# Designing a nanobody against TusB

The target is protein TusB from Enterobacterales: MLYTVSRSPYQDDFNAMLGLISDTDDVLLIQNGVLLGINENRYLIELLRTGAGIYALEADIAARGLIEQISNRVQVIDYKGFVNLTVKHKQNFAW

The starting nanobody, numbered sequentially like the target: QVQLVESGGGLVQAGGSLRLSCAASGSGFSIHLMGWYRQAPGKQREVVATSGEGGRTDYADSVKGRFTISRDNDKNTVDLQMNNLKPEDTADYYCRADTIDDDSYPNIYWGQGTQVTVSS

Computed backbone of the complex, before any changes:
Amino acid sequence: MLYTVSRSPYQDDFNAMLGLISDTDDVLLIQNGVLLGINENRYLIELLRTGAGIYALEADIAARGLIEQISNRVQVIDYKGFVNLTVKHKQNFAW
Amino acid sequence: QVQLVESGGGLVQAGGSLRLSCAASGSGFSIHLMGWYRQAPGKQREVVATSGEGGRTDYADSVKGRFTISRDNDKNTVDLQMNNLKPEDTADYYCRADTIDDDSYPNIYWGQGTQVTVSS
Repeated sequence: MLYTVSRSPYQDDFNAMLGLISDTDDVLLIQNGVLLGINENRYLIELLRTGAGIYALEADIAARGLIEQISNRVQVIDYKGFVNLTVKHKQNFAW
Repeated sequence: QVQLVESGGGLVQAGGSLRLSCAASGSGFSIHLMGWYRQAPGKQREVVATSGEGGRTDYADSVKGRFTISRDNDKNTVDLQMNNLKPEDTADYYCRADTIDDDSYPNIYWGQGTQVTVSS
């Protein structure tokens, strides 16, 4: 499953998403969802515990001036990488 | 394909040191992130330390000041120097590599794990 996160979730929504994620899934942070990938974000620590791949779209990071704040635990990818993630997984879920 | 081979685990007394090593092999990829995770019995897997492109490192609070991650980009290796080991550091330790291939295809690879046991 590819989980696409386009906004910062409320605590209850985030806990529900965490319960579904396994180490064969990937999480893609886009739009305002890239804020989950900044350093010291507590939700990022929870995502890392799932073992899933954590990715953020380069264009959305740059547009928000977050290049220096993005965690090195998040892989920054371009649009080609985004397309490849959508093809890698049979199912996508927009959170 | 990327293959990860871990070494350096074992039994050590509290206060002792161990050095874990992980080597990534294969071709047609670049490695964004290499790191060490651990899983103690009955607990969820947790991130211990990571080393990204450009040499940026990150550590779990529980290991800061005691563990040092180092990465050799020429050899595609990552080492974890573990000093002042405590019984709570007992776990299976896993190497992880976050990769992207020449076609911008992203993948995550895990090693098979190496056991670290710290006796009191």

Every structure and binding effect described here is computed, and none is measured.

## Contacts with the target's Arg73, Asn84 and Lys88

What happens with tryptophan in place of the nanobody's Leu33, tyrosine in place of Thr50 and serine in place of Arg96? Leu33 (CDR1) and Thr50 (CDR2) rest against the target's Arg73, while Arg96 (CDR3) hydrogen-bonds to the target backbone at Gly51 and Ala52.

The combination is expected to hurt badly, and no reliable binding arrangement emerges. Crowding near Arg73 or lost backbone bonds could be responsible.

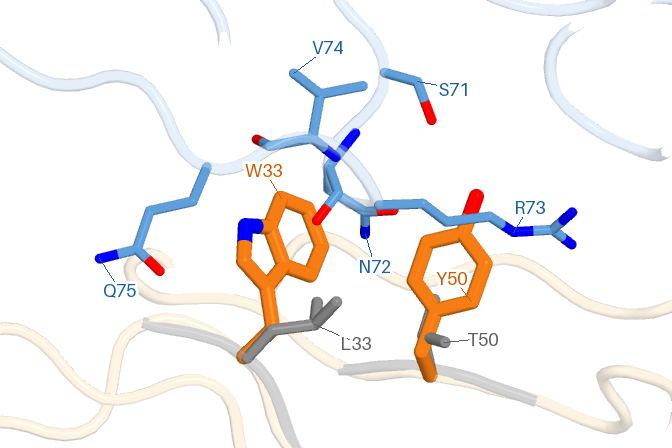
Tryptophan in place of Leu33 and tyrosine in place of Thr50, overlaid on the starting pose near the target's Arg73, with old side chains gray, new ones orange and target residues blue. These views use one predicted model apiece and draw its polar contacts as dashes; the description keeps to bonds found in a majority of the models.

How about lysine in place of Arg56, asparagine in place of Asp58 and glutamate in place of Pro106? In CDR2, Arg56 grazes the target's Asn39 and Asn72, and Asp58 forms a salt bridge with its Arg73. Pro106 in CDR3 lies against the target's Tyr55 and Leu85, with a backbone hydrogen bond to Lys88.

This round is expected to hurt greatly, leaving the pose uncertain. A charge on that hydrophobic patch is a plausible cause, though the edits cannot be separated.

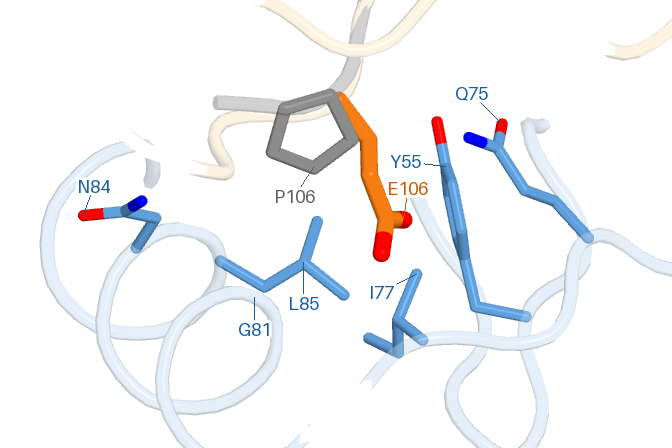
Glutamate in place of Pro106, overlaid on the starting pose near the target's Tyr55 and Leu85.

What does phenylalanine in place of Tyr105 do? This CDR3 ring leans on the target's helix at Asn84 and Lys88.

The edit is expected to help, and the variant becomes the parent, the best design so far and the base for further edits. Its contacts are unchanged, so they do not explain the gain. Perhaps the hydroxyl was costly to shield from water without a bonding partner.

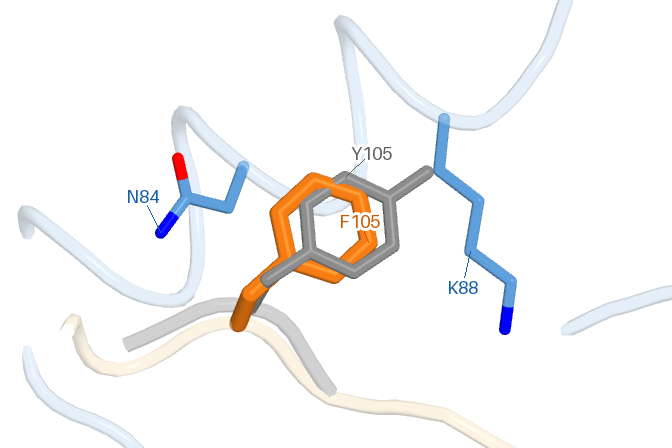
Phenylalanine in place of Tyr105, beside the target's Asn84 and Lys88.

What about phenylalanine in place of Ile100, a CDR3 residue that only brushes the target's Gln75 and Ile77?

It is expected to hurt severely. The ring settles against Ile77 and Pro106 gains contact with the target's Asn84, but the nanobody's His32 loses its hydrogen bonds to the target backbone at Asn72 and Val74. The extra bulk may push CDR1 out of position.

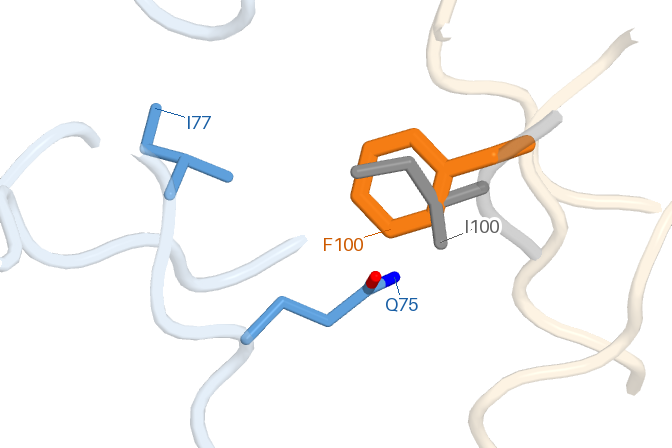
Phenylalanine in place of Ile100, near the target's Gln75 and Ile77.

## CDR2 beside Asn72, and CDR3 beside Lys80

How does the nanobody fare with aspartate in place of Gly52, which in CDR2 scarcely reaches the target's Asn72?

This is expected to help, and the parent now carries Asp52. The new side chain touches Asn72 and hydrogen-bonds to it, probably supplying a partner for the amide that glycine could not. The nanobody also gains hydrogen bonds from Asp58 to Asn72 and from Asn107 to the target's Lys88, and its Trp110 meets the target's Gly51. It gives up the Asp58 salt bridge and the His32 bond to Val74.

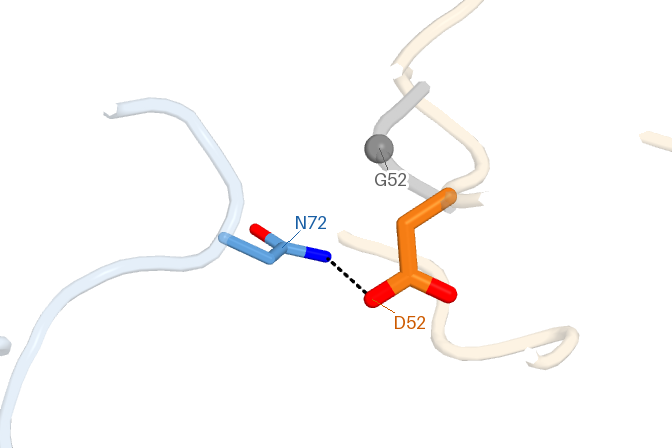
Aspartate in place of Gly52, beside the target's Asn72.

What follows from arginine in place of Ser104? This CDR3 serine touches the target's Lys80 and hydrogen-bonds through its backbone to Asn84.

Little change is expected, and the parent stays. Arginine keeps both contacts and forms a salt bridge with the target's Asp78. However, it sits near the positive Lys80, and the nanobody's Asp58 loses its bond to Asn72, so gains and costs may cancel.

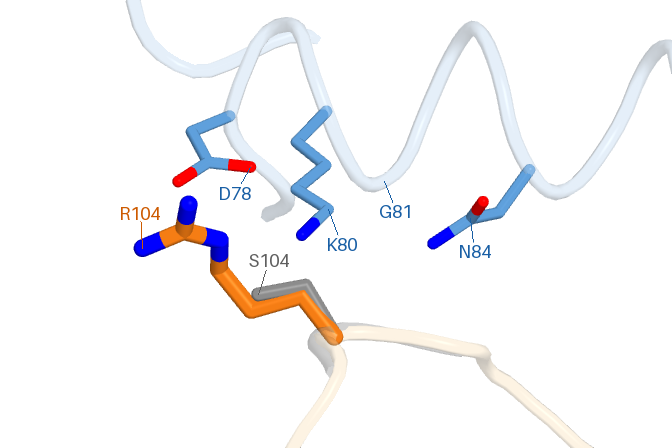
Arginine in place of Ser104, among the target's Asp78, Lys80 and Asn84.

And arginine in place of Tyr59, a CDR2 residue just within reach of the target's Arg73?

The edit is expected to hurt. Arginine makes equally little contact, while the neighboring Asp58 trades its bond to the target's Asn72 for a salt bridge with Arg73. Placing another positive charge near Arg73 may be unfavorable, though the contacts show no clear cause.

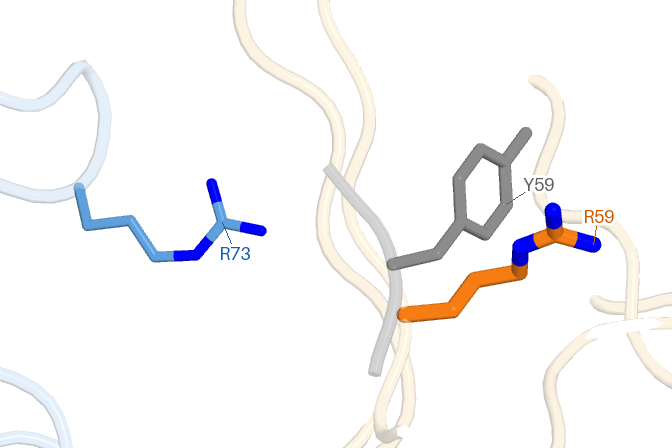
Arginine in place of Tyr59, near the target's Arg73.

What comes of tyrosine in place of Asp58, which in the parent hydrogen-bonds to the target's Asn72 and lies against Arg73?

Tyrosine is expected to hurt. It still touches Arg73 but makes no bond to Asn72. Farther away, the nanobody's Asn107 and Trp110 lose their contacts with the target's Lys88 and Gly51, suggesting that the larger ring shifts how the nanobody sits.

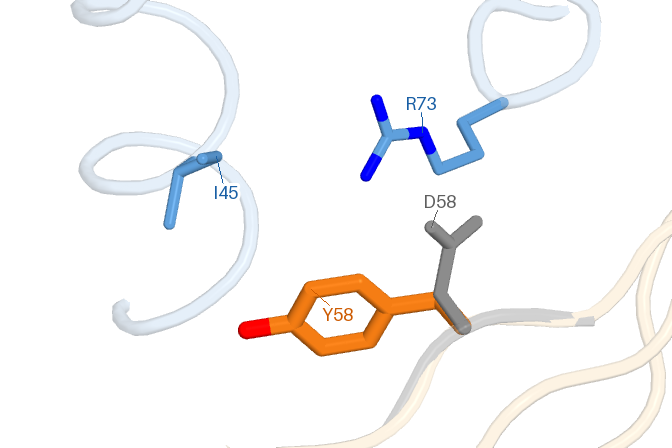
Tyrosine in place of Asp58 near the target's Ile45 and Arg73, with the parent overlaid on the new pose.

What if one round combines lysine in place of Arg56, arginine in place of Ser104 and valine in place of Ile108? Arg56 now touches the target's Asn72 and bonds to it through the backbone. Ser104 contacts the target's Lys80 and Asn84, and Ile108 in CDR3 rests on its Gly53.

Together they are expected to help, and all three enter the parent. Arg104 bridges to the target's Asp78, this time without a close approach of like charges. Lys56 and Val108 only skim the target, and Asp58 loses its bond to Asn72. The shorter side chains may let the loops settle better, but no single edit can take the credit.

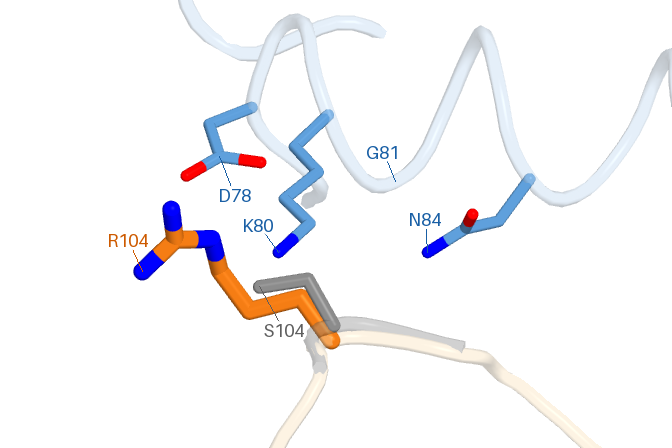
Arginine in place of Ser104, with the target's Asp78, Lys80 and Asn84.

How does tyrosine in place of Arg104 compare, given that the arginine pairs with the target's Asp78 and contacts Lys80 and Asn84?

It is expected to hurt a great deal. The Lys80 contact and the backbone bond to Asn84 survive, but the salt bridge goes. Since serine did about as well as arginine earlier, a rigid ring fitting poorly may add to the loss of charge.

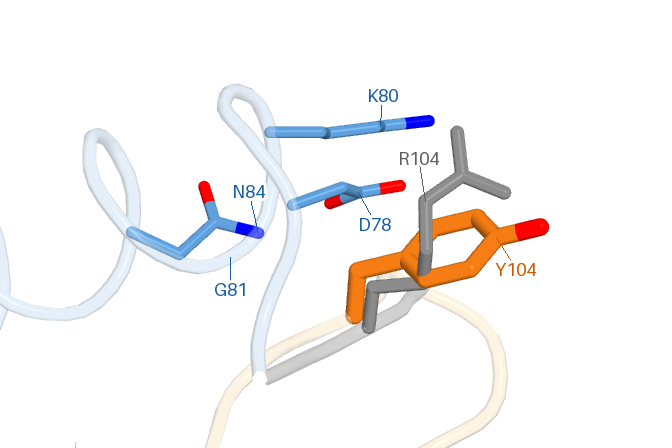
Tyrosine in place of Arg104, near the target's Asp78 and Lys80.

## CDR3 along the Gly51 loop and the Asn84 helix

What happens with histidine in place of Arg96, tyrosine in place of Asn107 and isoleucine in place of Val108? Arg96 bonds to the target backbone at Gly51 and Ala52, Asn107 bonds to the target's Lys88, and Val108 lightly touches the surface around Gly53.

The set is expected to hurt badly, and the nanobody finds no dependable pose. Isoleucine was tolerated earlier, so suspicion falls on the two edits that replace hydrogen-bonding residues.

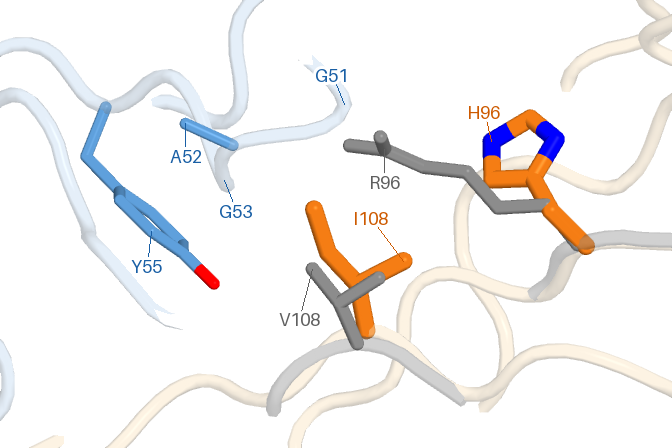
Histidine in place of Arg96 and isoleucine in place of Val108, overlaid on the parent's pose near the target's Gly51, Ala52 and Gly53.

What about asparagine in place of Arg96, glutamate in place of Asp103 and tryptophan in place of Phe105? Arg96 holds the target's Gly51 and Ala52, the backbone of Asp103 bonds to its Asn84, and Phe105 covers Asn84 and Lys88.

These are expected to hurt greatly. Glu103 keeps the backbone bond and Trp105 adds contact with the target's Val87, but Asn96 makes no lasting contact. That loss is the most visible suspect, although this round does not isolate it.

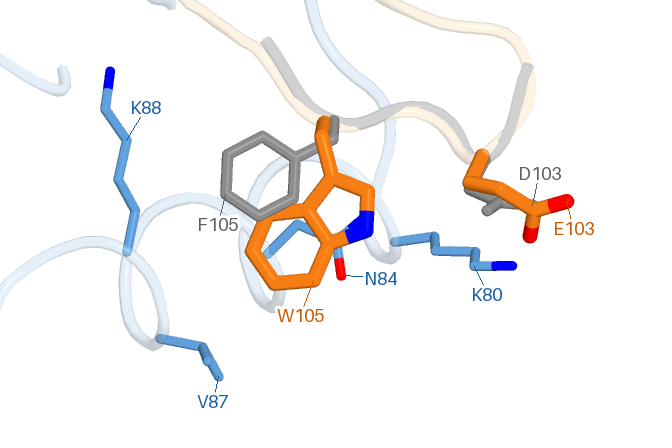
Glutamate in place of Asp103 and tryptophan in place of Phe105, near the target's Asn84, Val87 and Lys88.

How does CDR3 respond to leucine in place of Arg104, tyrosine in place of Phe105 and leucine in place of Pro106? In that order, the old residues pair with the target's Asp78, cover its Asn84 and Lys88, and rest on its Tyr55 and Leu85.

The round is expected to hurt severely, with no trustworthy pose. It removes a charge, restores the less favored hydroxyl and gives up proline's rigidity, any of which could contribute.

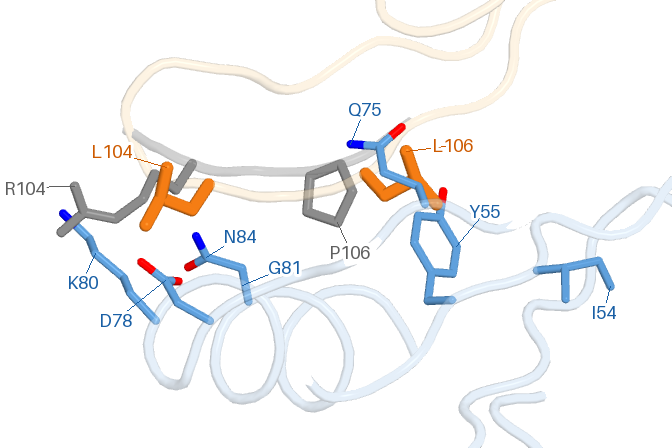
Leucine in place of both Arg104 and Pro106, overlaid on the parent's pose near the target's Tyr55, Asp78 and Lys80.

And serine in place of Lys56, glutamine in place of Asn107 and leucine in place of Val108? Lys56 skims the target's Asn39 and Asn72, Asn107 bonds to its Lys88, and Val108 sits loosely near its Gly53.

This combination is expected to hurt heavily, and the pose is unresolved. The longer CDR3 side chains may fit poorly, or the CDR2 charge may be missed.

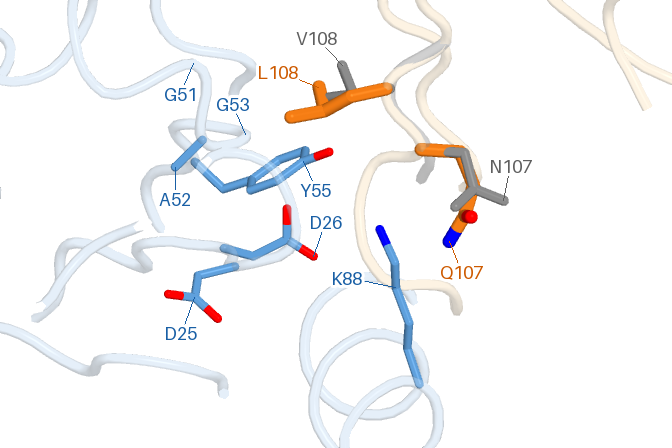
Glutamine in place of Asn107 and leucine in place of Val108, overlaid on the parent's pose near the target's Gly53, Tyr55 and Lys88.

## Side chains facing Asn72, Gln75, Asp78 and Gly51

What does aspartate in place of Lys56 do, where the lysine hardly meets the target's Asn39 and Asn72?

The charge reversal is expected to hurt badly. Asp56 gains a backbone bond to Asn72 and Asp58 regains its salt bridge with the target's Arg73, so the contacts do not explain the result. A third acidic residue beside the nanobody's Asp52 and Asp58 may strain CDR2.

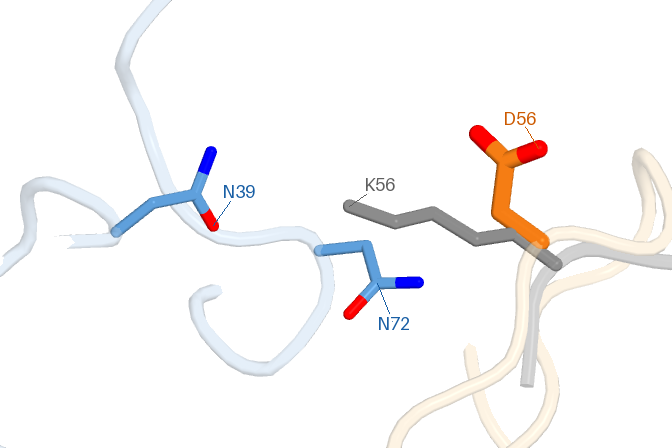
Aspartate in place of Lys56, near the target's Asn39 and Asn72.

How about threonine in place of Ile100, which just brushes the target's Gln75?

It is expected to make little difference, and the parent keeps isoleucine. Threonine touches Gln75 just as faintly. Given the earlier phenylalanine, size seems to matter more here than polarity.

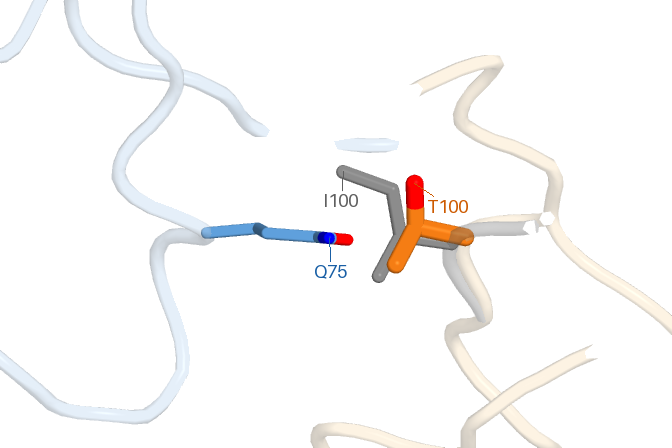
Threonine in place of Ile100, near the target's Gln75.

What follows from glycine in place of Arg104, the partner of the target's Asp78, Lys80 and Asn84?

Glycine is expected to hurt, though less than tyrosine. Only its backbone bond to Asn84 remains, and Phe105 slips off the target's Lys88. The nanobody's Val47 and Asp58 make new contacts with the target's Arg73. The side chain probably steadies CDR3 as well as supplying a charge.

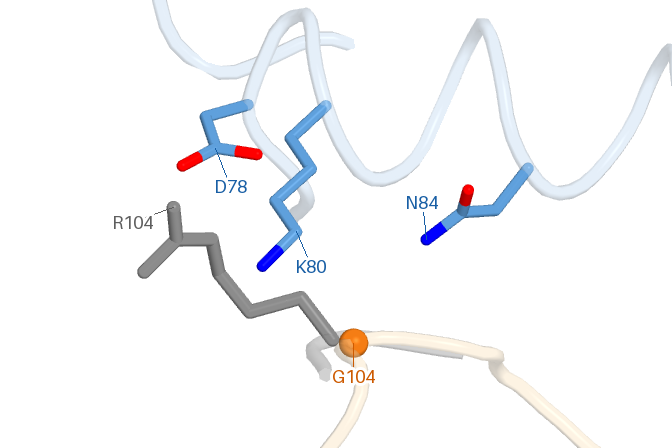
Glycine in place of Arg104, near the target's Asp78, Lys80 and Asn84.

What does asparagine in place of Arg96 do alone, at the position that bonds to the target's Gly51 and Ala52?

It is expected to hurt greatly. Asn96 has no stable contact with the target, probably because it is too short to reach the backbone oxygens. This fits the poor showing of the rounds containing serine or histidine here.

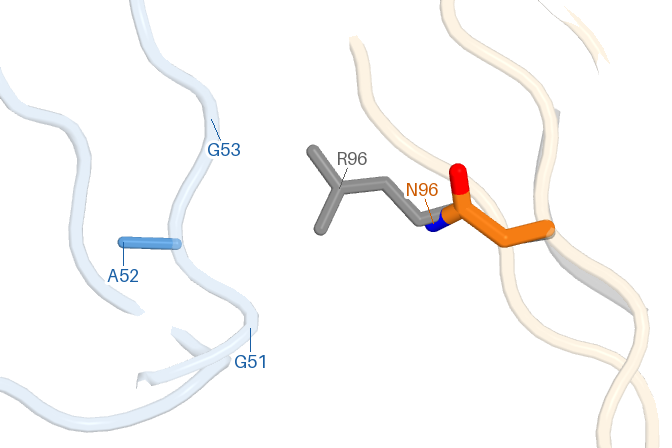
Asparagine in place of Arg96, near the target's Gly51, Ala52 and Gly53.

## What TusB wants from a binder

The best design carries Asp52, Lys56, Arg104, Phe105 and Val108, and is predicted to bind far better than the start, with a confidently modelled interface. Its sequence is: QVQLVESGGGLVQAGGSLRLSCAASGSGFSIHLMGWYRQAPGKQREVVATSDEGGKTDYADSVKGRFTISRDNDKNTVDLQMNNLKPEDTADYYCRADTIDDDRFPNVYWGQGTQVTVSS

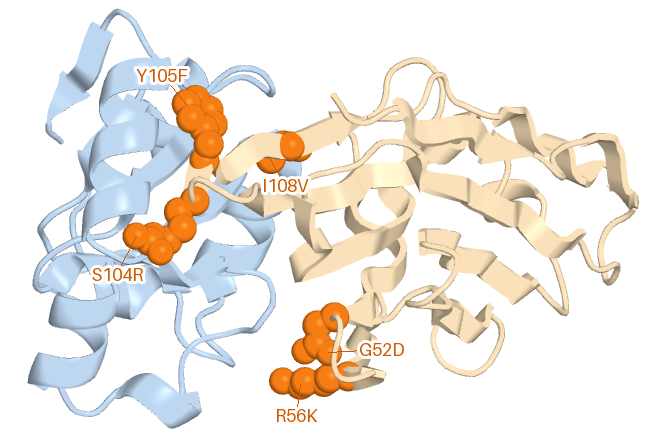
The whole final complex, with the target pale blue, the nanobody pale orange and side chains that differ from the start shown as orange spheres.

In CDR3, the predictions favor a long hydrogen-bond donor, Arg96, for the target backbone at Gly51 and Ala52. They also favor Arg104 reaching the target's Asp78, at least alongside Lys56 and Val108, and phenylalanine over tyrosine at 105 against the target's Asn84 and Lys88. Pro106 on the target's Tyr55 and Leu85 and Asn107 bonded to its Lys88 look worth keeping, though neither was edited alone.

Around the target's Asn72 and Arg73, the predictions favor Asp52 as a hydrogen-bond partner, supported by His32 and Leu33. The nanobody's framework adds a salt bridge from Arg45 to the target's Asp23, with Val47 against its Leu48 and Trp110 against its Gly51.

They disfavor shortening Arg96, aromatic rings at nanobody positions 58, 100 and 104, glycine at 104, aspartate at 56 and arginine at 59. An added contact or salt bridge is no guarantee of better predicted binding, so each edit is best judged by what it does to the whole interface.